# Minibinder substitutions against a Treponema anti-anti-sigma factor

The target was the anti-anti-sigma regulatory factor (antagonist of anti-sigma factor) from an unclassified Treponema.

Target sequence, possibly a single domain: MTIEQQRIDDTLYVKVIGKLDTNTSPDLEKFLNENFINARIILCHKLILDLSEVPYISSAGLRVIIQVFKAVAAKAASGLSFEIRNPSEFCMQVFETIGATAFLKITV

Starting binder sequence: SKEEREEMYENMHDLQASVIAANAGDPEKVEKYVELIAKNIKKHGYELAPRFLKVLREKYGVSDEVYEKVRKILYEKLAQ

Every structure and outcome here reflects a computational prediction of the interface, not a laboratory measurement.

## p.Met8Arg/p.Tyr60Gln

The first candidate made two substitutions in the starting binder, which served as the initial template (the best design so far). Binder Met8, in helix 1, had rested against target Ser58, Ser59, Leu62 and Val94, while Tyr60, in helix 3, had hydrogen-bonded to target Lys70. For this variant, the predicted strength of binding shrank sharply.

Arg8 touched only target Ile98, Gln60 had no lasting partner, and binder His44 lost its packing against target Thr97. A charge probably suited methionine's partly hydrophobic site poorly, though neither substitution was tested alone.

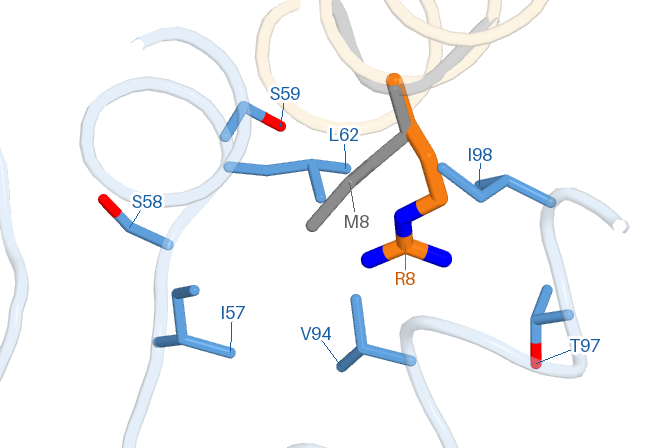
Binder p.Met8Arg near target Ser58, Ser59, Leu62, Val94 and Ile98, with the old side chain gray, the new one orange and target residues blue. Each close-up shows one of several predicted models, with close polar atoms joined by dashes; the description keeps to bonds found in a majority of the models.

## p.Lys59Phe

Binder Lys59, in helix 3, had placed its positive charge near that of target Lys70. Phenylalanine here seemed not to matter for predicted binding, and the template was retained.

Phe59 made no consistent target contact, while binder Asn40 gained a hydrogen bond to the backbone of target Thr97. Repulsion between the lysines had presumably cost little.

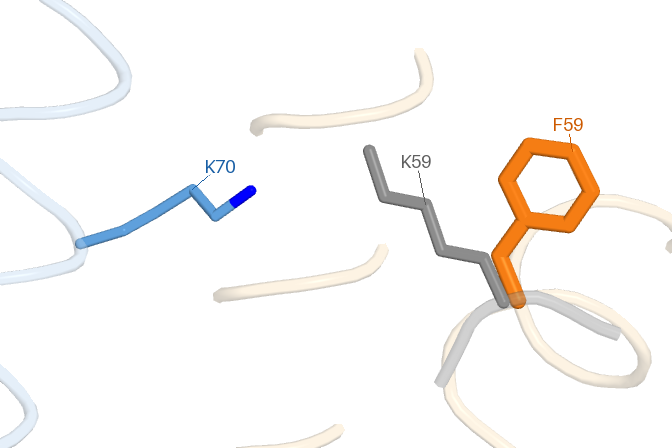
Binder p.Lys59Phe shown with target Lys70.

## p.Tyr60Asp

Aspartate replaced binder Tyr60, a hydrogen-bond partner of target Lys70. In this variant, the binder's modelled hold on the target was far weaker.

Despite its complementary charge, Asp60 formed no stable contact with the target. It may have been too short to reach the lysine or to fill the space left by the ring.

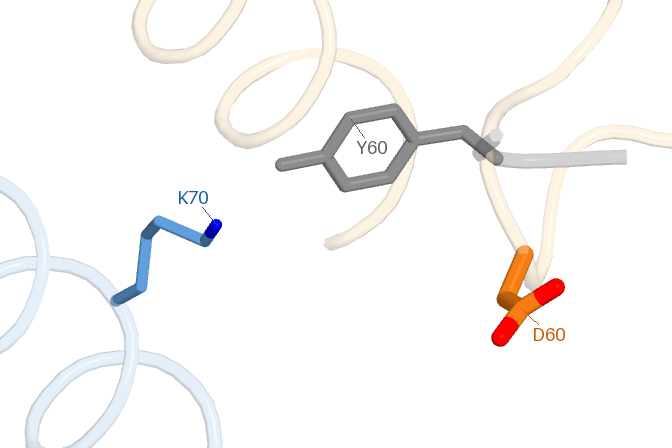
Binder p.Tyr60Asp shown with target Lys70.

## p.Tyr33His

Binder Tyr33, in helix 2, had leaned against target Phe103. The effect of histidine on computed binding, judged against the template, was a reduction.

His33 still touched Phe103, so the loss may have come from a smaller, more polar ring covering that hydrophobic side chain less well.

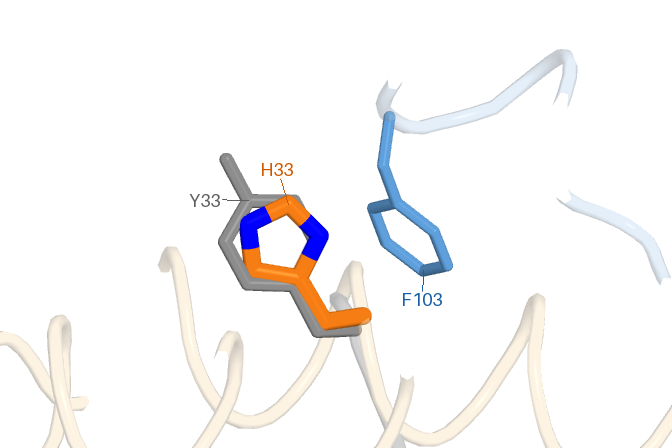
Binder p.Tyr33His beside target Phe103.

## p.Ser18Asp

Binder Ser18, in helix 1, had sat against target Lys70 and became aspartate. This candidate was predicted to be a much weaker binder than the template.

Asp18 touched Lys70 without forming a salt bridge, and binder Glu4 gained contact with target Ser58. These contacts did not explain the loss. One possibility is that the carboxylate shed water without gaining a charge partner.

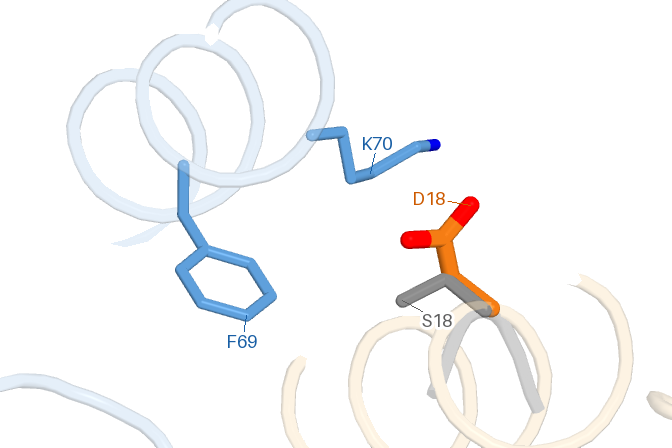
Binder p.Ser18Asp beside target Phe69 and Lys70.

## p.Glu7Gly

Glycine replaced binder Glu7, which had hydrogen-bonded from helix 1 to target Ser59. The predicted strength of binding grew, and this candidate became the template.

Gly7 only grazed Ser59. Binder Glu4 gained contact with target Ser58, and binder Met8 lost contact with target Leu62. The glutamate's hydrogen bond was apparently dispensable, and removing the acidic side chain may have let this end of the helix settle better.

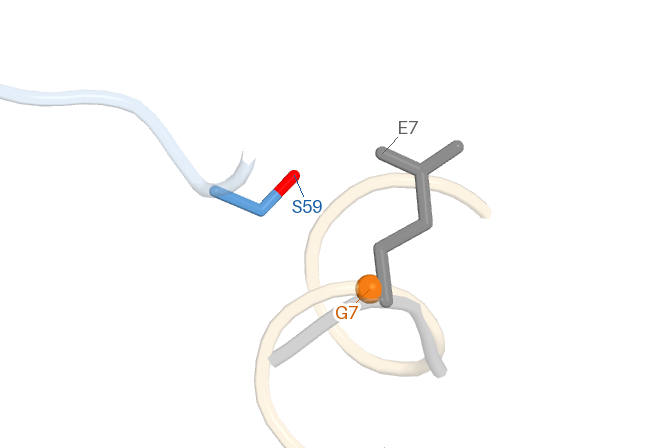
Binder p.Glu7Gly next to target Ser59.

## p.Asn11Gly

Binder Asn11, in helix 1, had hydrogen-bonded to the backbone of target Ser59 while nestling against Leu62, Arg63 and Ile66. Substituting glycine seemed to hurt predicted binding severely.

Only a faint contact with Ile66 remained. Asparagine probably mattered because one compact side chain both filled the space and satisfied a backbone polar group. Glycine may also have loosened the helix.

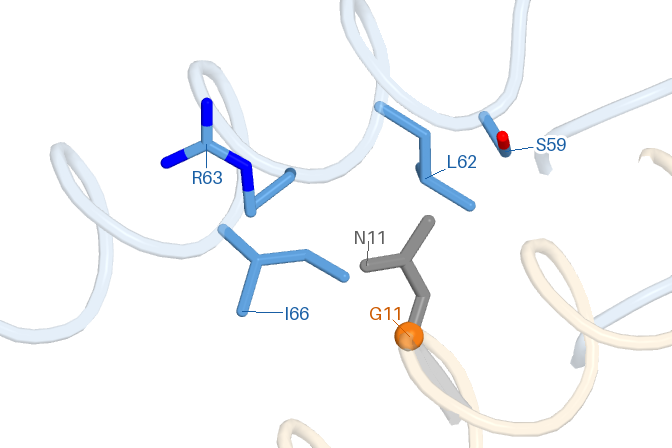
Binder p.Asn11Gly among target Ser59, Leu62, Arg63 and Ile66.

## p.Asn40Leu

Binder Asn40, in helix 2, had brushed target Thr97, Ile98 and Gly99. The effect of leucine on modelled binding was neutral, and it was not carried forward.

Leu40 settled against Ile98 and Gly99, suggesting that closer hydrophobic contact here offered little net benefit.

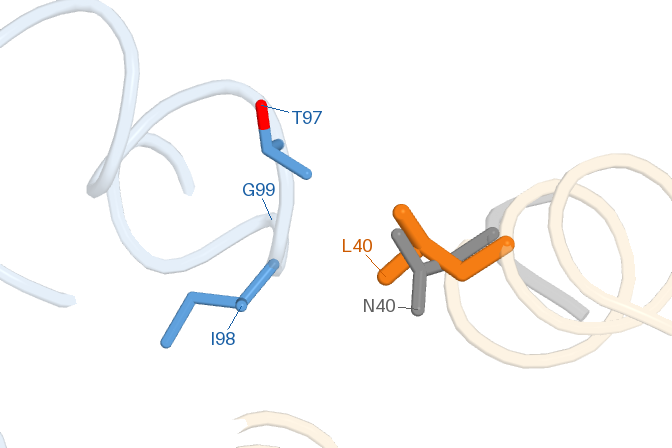
Binder p.Asn40Leu near target Thr97, Ile98 and Gly99.

## p.Glu4Pro/p.Tyr33Ala

This candidate put proline at binder position 4 and alanine at 33. Glu4, in helix 1, had touched target Ser58 and hydrogen-bonded to the side chain and backbone of Ser59, while Tyr33 had met target Phe103. The binder's predicted hold on the target was much weaker.

The binder could not be placed reliably, so no new contacts could be read. Losing polar bonds at one site and aromatic cover at another may both have contributed.

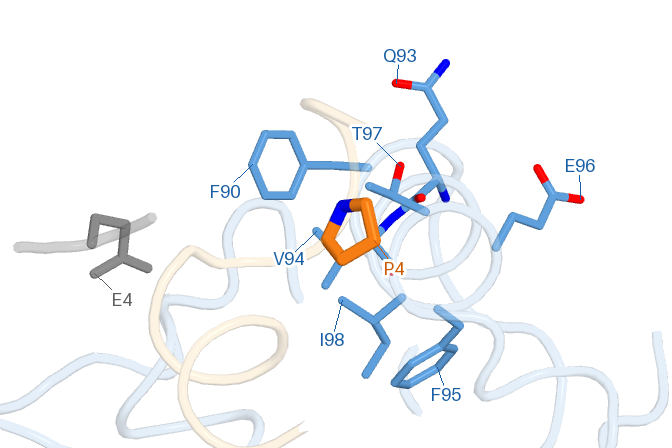
Binder p.Glu4Pro, with the variant overlaid on the template's pose and target Phe90 and Gln93 through Ile98 drawn.

## p.His13Leu/p.Gln16His

Binder His13 and Gln16, both in helix 1 and neither in sustained contact with the target, became leucine and histidine. The candidate was computed to be a stronger binder and became the template, retaining Gly7.

His16 hydrogen-bonded to the backbone of target Ile98 and lay against Phe103, which binder Leu36 now also touched. Leu13 still had no regular partner. A ring able to both pack and hydrogen-bond made His16 the likelier contributor, but the substitutions were not separated.

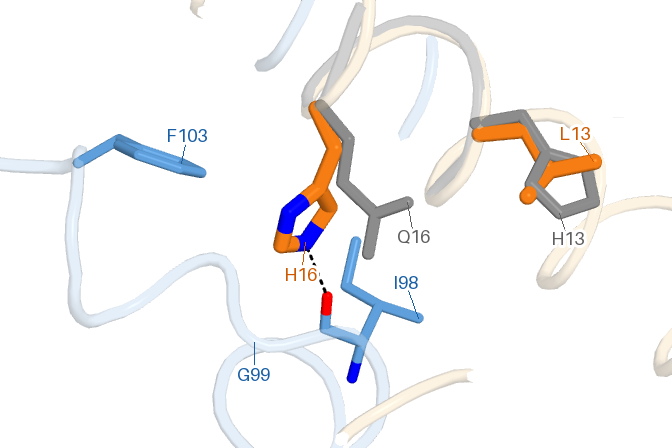
Binder p.His13Leu/p.Gln16His with target Ile98, Gly99 and Phe103.

## p.Gly7Lys

Lysine replaced binder Gly7, which had only skimmed target Ser59. The predicted strength of binding persisted, and the template kept glycine.

Lys7 made equally little contact, and binder Met8 regained target Leu62. Since a long side chain was tolerated, the earlier gain probably came from removing glutamate rather than from glycine's size or flexibility.

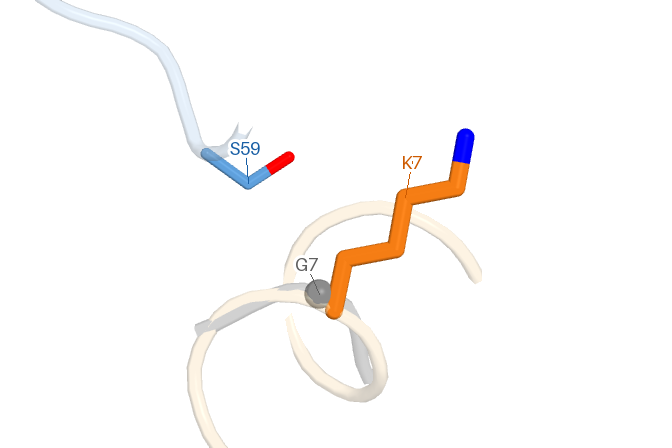
Binder p.Gly7Lys next to target Ser59.

## p.His16Thr/p.Val19Tyr

Binder His16 had engaged the backbone of target Ile98 and the ring of Phe103, while Val19, a helical turn away, had touched target Phe69 and Phe103. Changing them to threonine and tyrosine seemed to hurt predicted binding.

Both kept their aromatic neighbours, but the hydrogen bond to Ile98 disappeared. Binder Leu36 gained target Ala102, and binder Glu4 lost packing against target Ser59. The missing bond, crowding by tyrosine, or both could have been responsible.

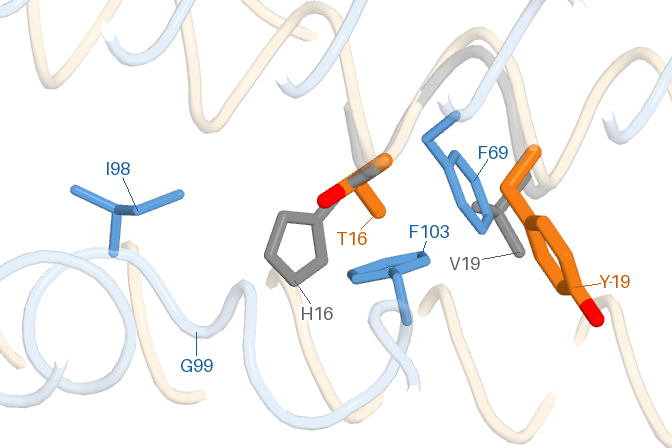
Binder p.His16Thr/p.Val19Tyr with target Phe69, Ile98, Gly99 and Phe103.

## p.His44Tyr

Binder His44, in helix 2, had rested on target Thr97 and hydrogen-bonded to its backbone. With tyrosine there, the binder's modelled hold was essentially unchanged, and the template stayed.

Tyr44 kept the bond but lost the packing. Binder Met8 regained target Leu62, and binder Asn40 bonded to the backbone of target Ile98. Either the hydrogen bond was this position's main contribution, or the gains offset the loss.

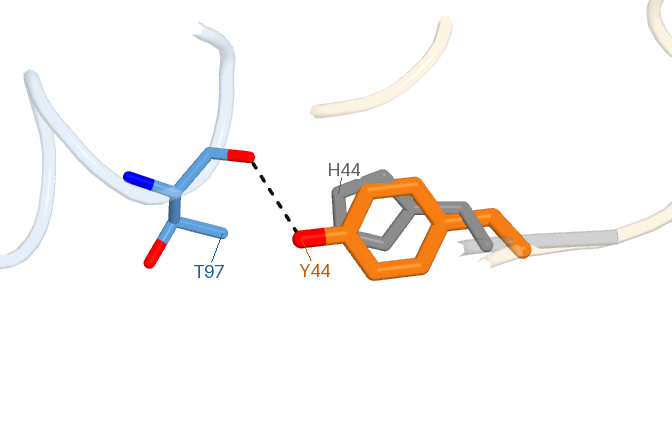
Binder p.His44Tyr beside target Thr97.

## p.Tyr60Phe

This substitution removed the hydroxyl from binder Tyr60, which had hydrogen-bonded to target Lys70. The effect on predicted binding was neutral, and tyrosine was retained.

Phe60 made only glancing contact with Lys70. Given the large loss with aspartate, the ring seemed more important than the hydrogen bond, perhaps because it supported the binder's own helical packing.

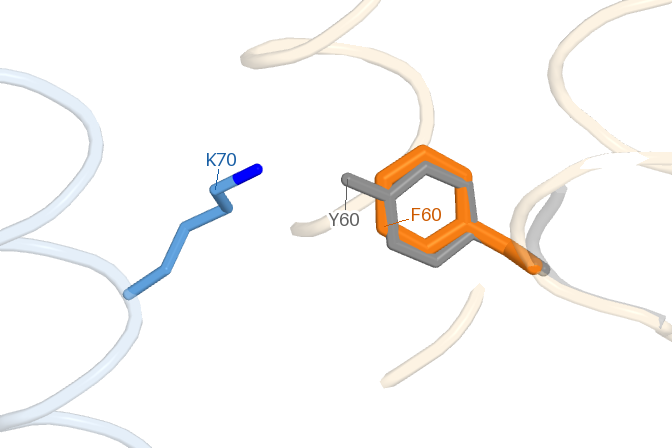
Binder p.Tyr60Phe shown with target Lys70.

## p.Glu4Gln/p.Leu15Trp

Glutamine replaced binder Glu4, the partner of target Ser58 and Ser59, and tryptophan replaced Leu15, which had sat in helix 1 among target Ile66, Phe69, Ala100 and Phe103. This candidate was predicted to be a weaker binder than the template.

Gln4 kept the hydrogen bonds to Ser59 but not the packing against it. Trp15 kept leucine's contacts and added target Ile98 and Leu104. Binder Met8 regained target Leu62, while binder Asn11 lost target Arg63. The bulky ring may have shifted the helix, although a cost from Gln4 could not be excluded.

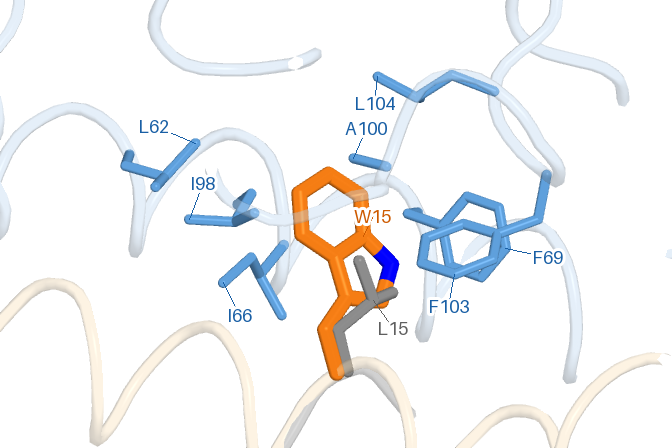
Binder p.Leu15Trp among target Ile66, Phe69, Ile98, Ala100, Phe103 and Leu104.

## p.Asn11Tyr/p.Asp14Tyr

Tyrosines replaced two residues in binder helix 1: Asn11, which had bonded to the backbone of target Ser59 and touched Leu62, Arg63 and Ile66, and Asp14, which had formed a salt bridge with target Lys70. The expected strength of binding shrank greatly.

No dependable arrangement of the complex emerged. Tyrosine may have been too large for the site at 11, and it lacked the charge for a salt bridge at 14, but their separate effects were unknown.

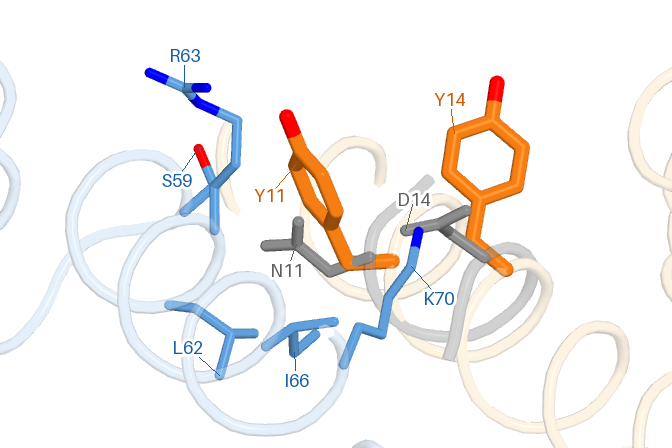
Binder p.Asn11Tyr/p.Asp14Tyr with target Ser59, Leu62, Arg63, Ile66 and Lys70.

## Final design: p.Glu7Gly/p.His13Leu/p.Gln16His

The best design overall carried these three substitutions. It was predicted to bind far better than the starting binder, with a confidently modelled interface.

Final binder sequence: SKEEREGMYENMLDLHASVIAANAGDPEKVEKYVELIAKNIKKHGYELAPRFLKVLREKYGVSDEVYEKVRKILYEKLAQ

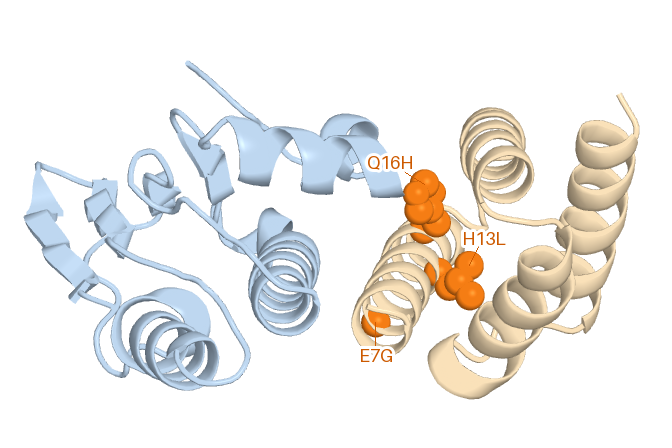
The final complex, with the target pale blue, the binder pale orange and the side chains that differ from the start as orange spheres.

## What the predictions favored

Binder helix 1 carried most of the interface. The predictions favored moderately sized hydrophobic side chains at Met8, Leu15 and Val19, facing target Val94, Ile66, Phe69 and Phe103, although these positions were changed only in pairs. Around them, the preferred design had compact polar residues that reached the target's backbone: Asn11 to Ser59, and His16, introduced with Leu13, to Ile98. It also kept binder Glu4 against target Ser59, Met12 against Ile98 and Asp14 against Lys70, none tested alone.

Elsewhere on the binder, the predictions favored tyrosine over histidine at 33, an aromatic ring at 60, and glycine or lysine over glutamate at 7. Positions 40, 44 and 59 each tolerated the one substitution tried. The models argued against adding aspartate at 18 or 60 near target Lys70, against removing the Asn11 side chain and, less certainly, against a charge at 8, proline at 4 or bulky rings at 11, 15 and 19.